The target was a RelE/ParE family toxin from a type II toxin-antitoxin system of Eggerthellaceae.

Target sequence: MAEIVFTEGFMADAAIVEREEKLDEILDTIALLEDAPEIGSAILPASIRRRYGSQVRKLVVRPFDIIYDYLPKDDVVVVLTLIHQRGAR

Its site combined helices and a strand, with a hydrophobic patch bordered by acidic side chains. The binder was a 65-residue minibinder with two helices.

Starting design: QVLTEKDLMKFYVKKMIRLYLLIYSGELTEEEVEEYEEEIEELKEEYEEFKKEMKEEEEEEEEEQ

The first helix lay across target F6, M11, L23 and L27 and paired basic side chains with target E20, D24 and D28, while the second reached target E3 on the strand. All structures and effects here came from a structural model and, though plausible, were not verified by experiment. Each step mutated the template, meaning the best design so far. Residues belong to the binder unless marked as the target's.

## Step 1

M16I + I17V + K55R was predicted to strengthen binding and became the template. I16 still lay against target M11, and the smaller V17 kept the neighbours of I17: target M11, A14, A15 and L23. Whereas K55 had no lasting partner, R55 formed a salt bridge with target E3. That second-helix anchor was a plausible source of the gain, though no mutation was tested alone.

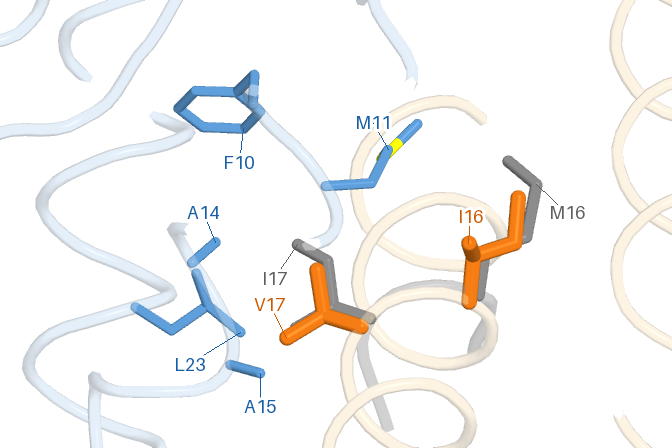
I17V and M16I near target M11, A14, A15 and L23, with old side chains gray, new ones orange and target residues blue. Here and below, any dashes link polar atoms that lie close in one sampled model; the description keeps to bonds found in a majority of the models.

## Step 2

With Y24Q + K44N the modelled interface improved, and both mutations were carried forward. Y24 had rested on target A12, whereas Q24 hydrogen-bonded to that residue's backbone, perhaps securing this end of the helix. Position 44 merely exchanged a glancing contact with target E8 for one with target M11.

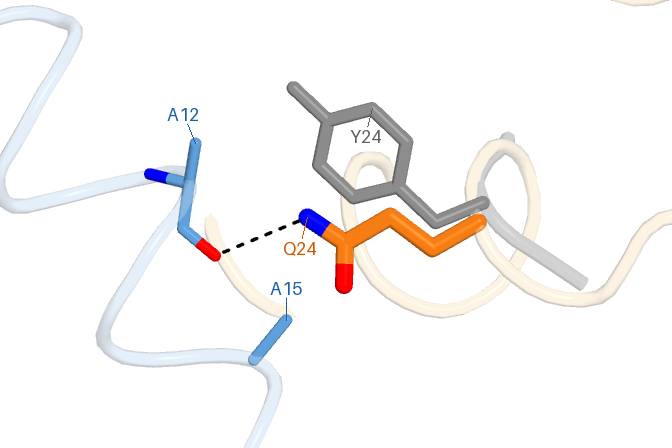
Y24Q beside target A12 and A15.

## Step 3

E5L + L21G + E49I gave a predicted gain and became the new template. E5 had sat near target E34, so a neutral leucine probably relieved repulsion, despite hardly reaching the target. G21 gave up most of leucine's contact with target A15, and position 49 stayed out of the interface.

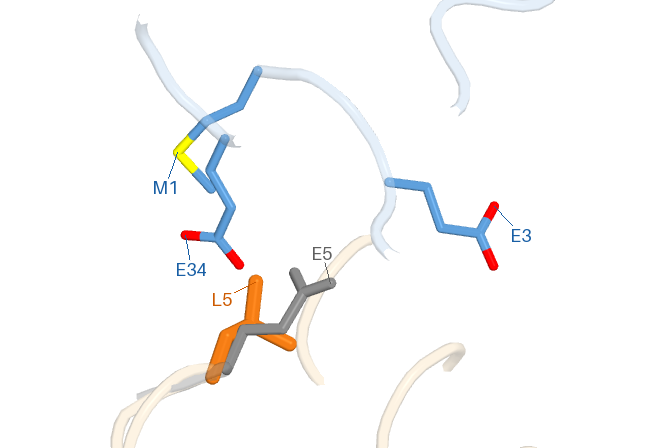
E5L near target M1, E3 and E34.

## Step 4

E38K + Y47F was predicted to bind worse and was dropped. Position 38 had no target partner, while F47 settled against target F6, which tyrosine had only grazed. Elsewhere, K10 lost its salt bridge to target D24 and K51 its packing against target E3. The contacts at the mutated positions did not explain the loss.

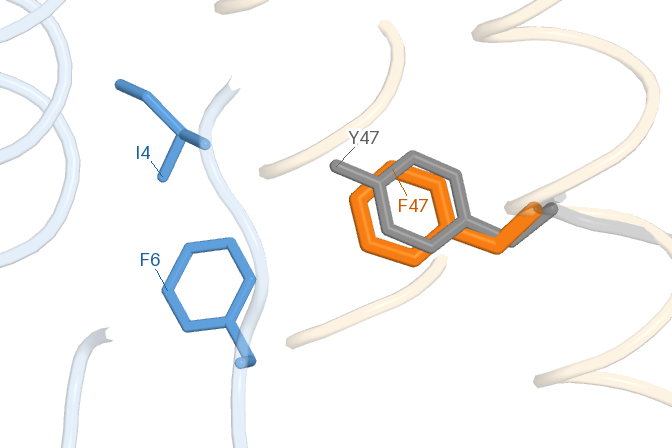
Y47F beside target I4 and F6.

## Step 5

V17Y + K51Y brought a large predicted loss, so the template stood. Y17 left target M11 and extended to target V17, E20 and L23, while K14 lost its salt bridge to target E20. The ring may have been too bulky for this spot. Y51 kept the hydrogen bond to the backbone of target I4 but, being neutral, could not form a salt bridge with target E3.

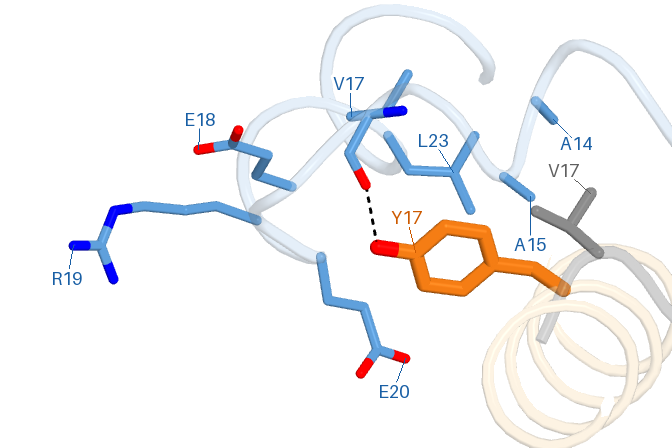
V17Y among target A14, A15, V17, E20 and L23.

## Step 6

M9F + V17I + R55K was predicted to weaken binding greatly and was discarded. F9 kept target F6 and L27 but lost methionine's contact with target A31. K55 gave up arginine's hold on target E3 and the backbone of target A2, while I17 added contact with target L23. Two mutations reversed changes from step 1, so the phenylalanine could not be blamed alone.

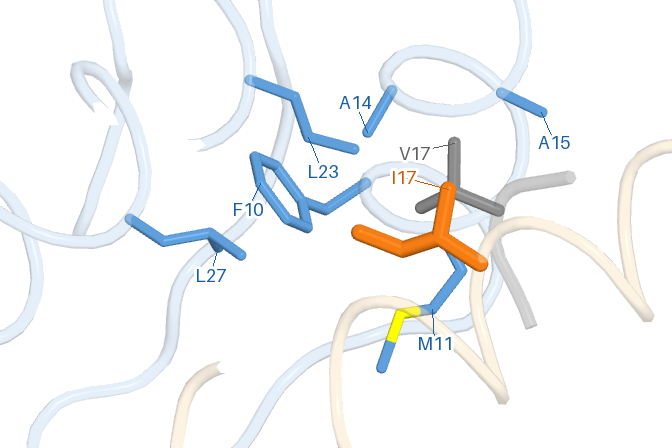
V17I near target M11, A14, A15 and L23.

## Step 7

Under K10R + I16Y + V17Y the modelled interface deteriorated sharply, and the template was retained. R10 preserved the salt bridges to target D24 and D28, although K6 lost its own to target D28. Y16 still met target M11. Y17 again shifted from target M11 toward target E20, and its presence in two large losses cast suspicion on it without isolating it.

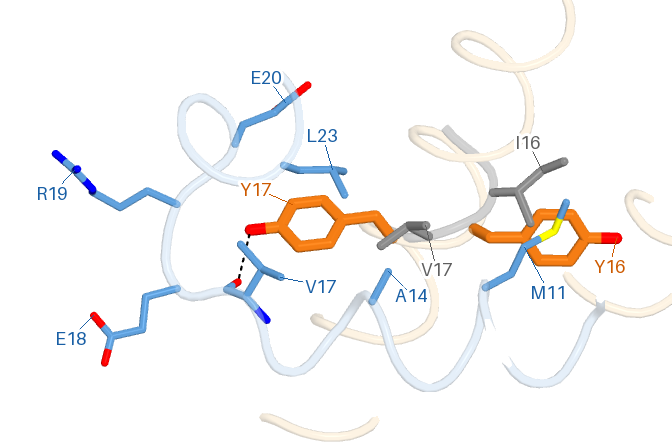
V17Y and I16Y near target M11, A14, E20 and L23.

## Step 8

K10W + V13M + Y20A was predicted to bind far worse and was not kept. The binder could not be placed reliably, so its new contacts were unknown. In the template, K10 had paired with target D24 and D28, V13 had nestled among target F6, M11 and L27, and Y20 had covered target M11 and A12 while hydrogen-bonding to target E8. Altering all three probably removed too much support.

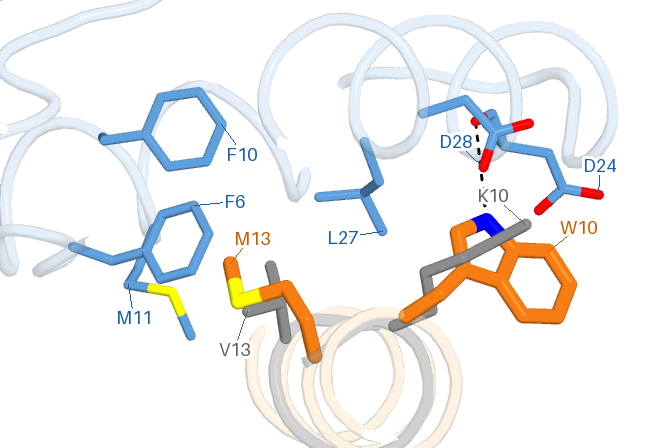
K10W and V13M with target F6, M11, D24, L27 and D28.

## Step 9

K6A + T29S left predicted binding about the same, and the template stayed. Alanine removed a salt bridge to target D28 and most contact with target A31, while loop position 29 had no partner. The bridge may have been dispensable because K10 also paired with target D28.

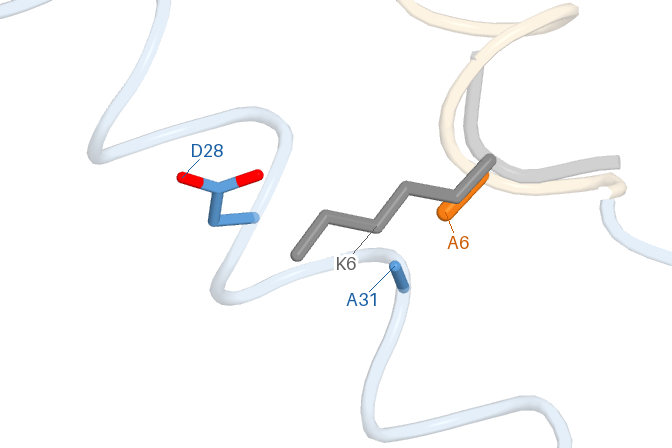
K6A beside target D28 and A31.

## Step 10

M9Q + R18N produced a predicted loss and was set aside. M9 had spanned target F6, L27 and A31, but Q9 retained only the first, suggesting that a polar amide suited this hydrophobic patch poorly. R18 had already lost its original salt bridge to target E20, and N18 made no stable contact either.

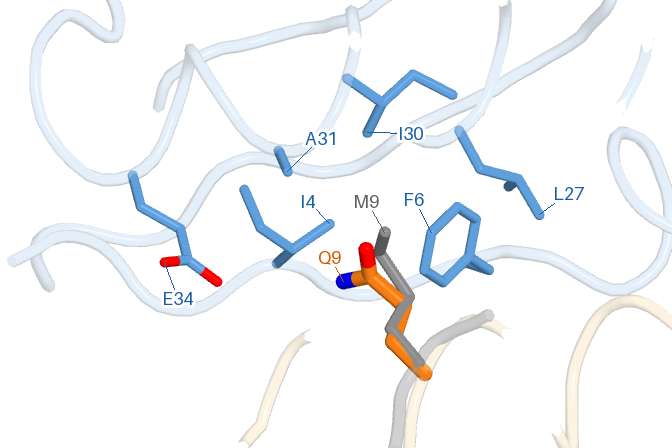
M9Q among target F6, L27, I30 and A31.

## Step 11

L5F + N44L + K51M was predicted to weaken binding substantially and was rejected. F5 gained packing against target E34, as did L44 against target E8 and M11. M51, however, lost both the salt bridge to target E3 and the hydrogen bond to the backbone of target I4. The added hydrophobic contacts apparently could not replace that polar grip on the strand.

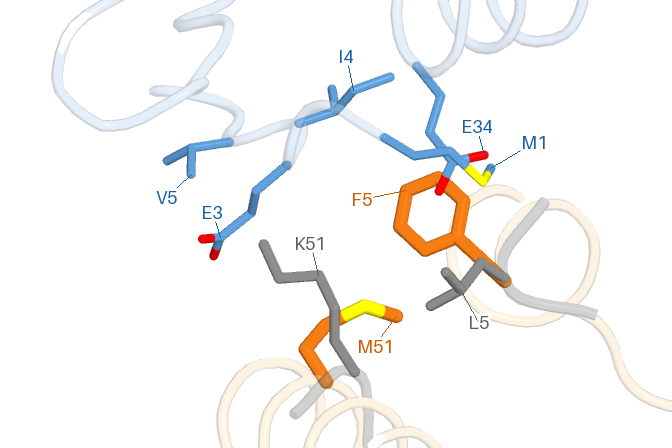
K51M and L5F near target E3, I4 and E34.

## Step 12

A large predicted loss followed L3P + L5W + E63A, leaving the template unchanged. Positions 3 and 63 had no target partners, and W5 only brushed target E34. Elsewhere, M9 lost target A31 and K51 lost its hydrogen bond to target I4. The rigid proline or bulky tryptophan may have shifted the binder, but the contacts left the cause unclear.

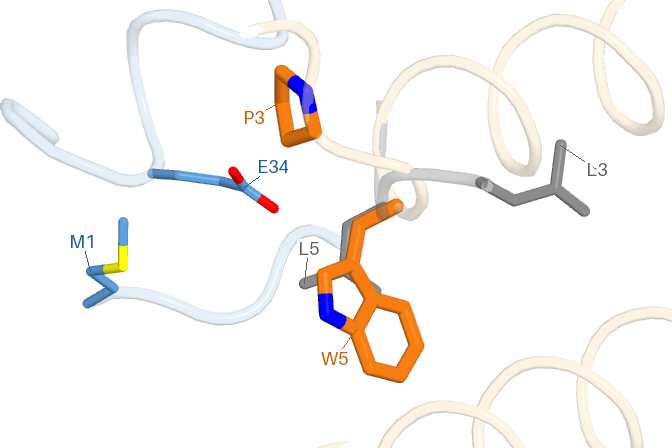
L5W and L3P with target M1 and E34.

## Step 13

Q1N + K6A + E39R was predicted to bind about as well as the template and was not adopted. Positions 1 and 39 lay outside the interface. As in step 9, the salt bridges from K6 to target D28 and from K10 to target D24 disappeared at no evident cost.

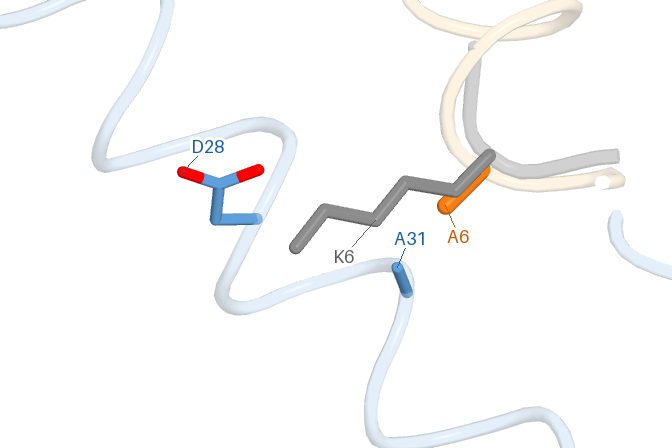
K6A near target D28 and A31.

## Step 14

Q1N + K6A + F11Y made no appreciable difference to predicted binding, so the template held. Neither aromatic residue at position 11 engaged the target, nor did position 1. A6 again lost target D28, against which K10 now packed, possibly in compensation.

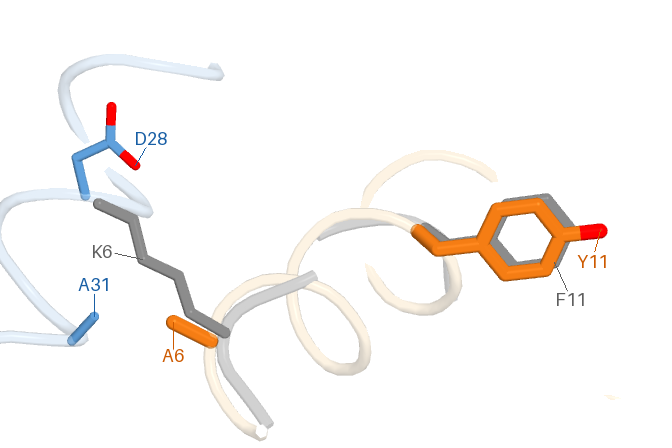
K6A and F11Y with target D28 and A31.

## Step 15

With K6A + E56A, predicted binding stayed roughly level, and neither mutation was kept. Position 56 had no partner, A6 only skimmed target A31, and K10 again favored target D28 over target D24. Four similar outcomes with different companion mutations suggested that K6 contributed little.

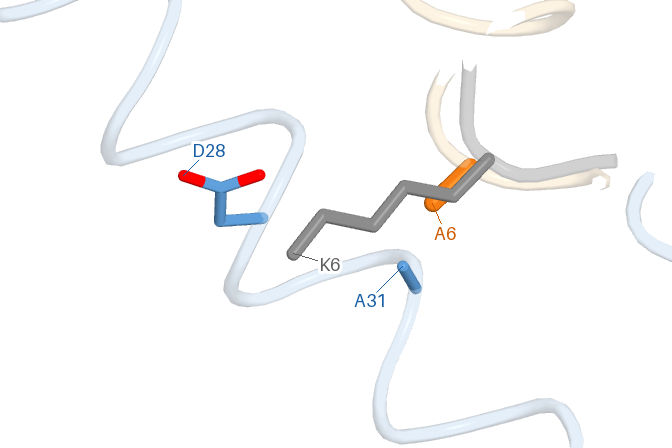
K6A alongside target D28 and A31.

## Step 16

I16E + K51R + E58L was predicted to bind worse and was dropped. E16 still touched target M11, but set a charge beside a hydrophobic side chain. R51 kept the salt bridge to target E3 yet lost the hydrogen bond to target I4, and R55 lost its bond to target A2, hinting that geometry mattered alongside charge. L58 lost only a faint contact with target M1.

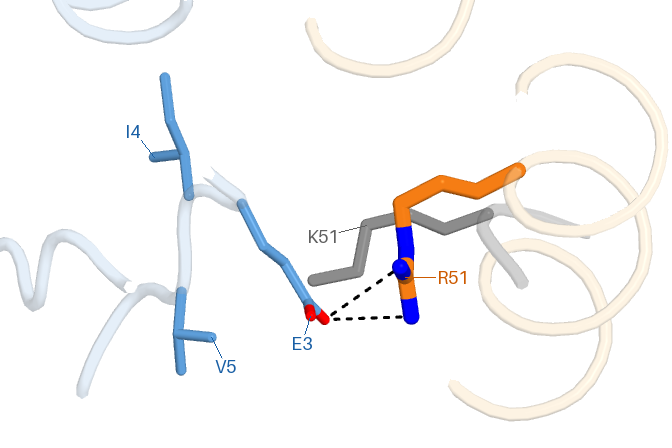
K51R beside target E3, I4 and V5.

## The final design and what the target wants

The best design was the template from step 3, carrying E5L + M16I + I17V + L21G + Y24Q + K44N + E49I + K55R. It was predicted to bind far better than the start, with a confidently modelled interface.

Final design: QVLTLKDLMKFYVKKIVRLYGLIQSGELTEEEVEEYEEEIEELNEEYEIFKKEMREEEEEEEEEQ

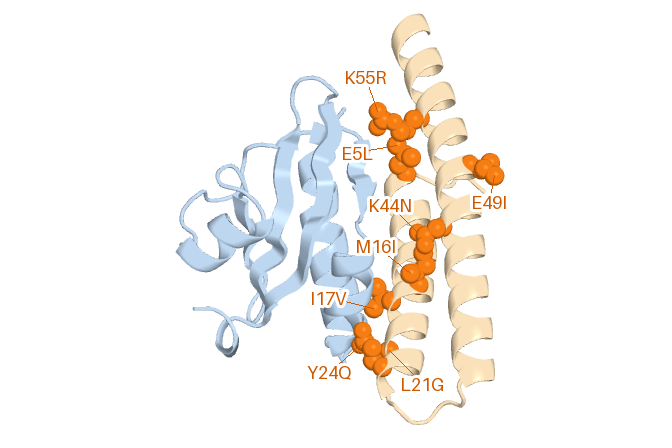
The final complex, with the target pale blue, the binder pale orange and side chains that differ from the start as orange spheres.

The predictions favored moderately sized hydrophobic side chains, M9, V13, I16 and V17, over the patch around target F6, M11 and L27. Alongside them, K10 and K14 met the acidic rim of target E20, D24 and D28, whereas K6 appeared optional. Y20 and Q24 supplied hydrogen bonds to target E8 and the backbone of target A12. On the second helix, K51 and R55 held target E3 and the neighbouring backbone, and every design that replaced either was predicted to bind worse.

Because mutations came in groups, the cautions remained inferences. The predictions favored avoiding an acid or a large aromatic at position 5, tyrosine at 17, a polar or aromatic replacement for M9, and a negative charge at 16. They also favored preserving the bonds to the target's strand over adding contacts at the edges of the site.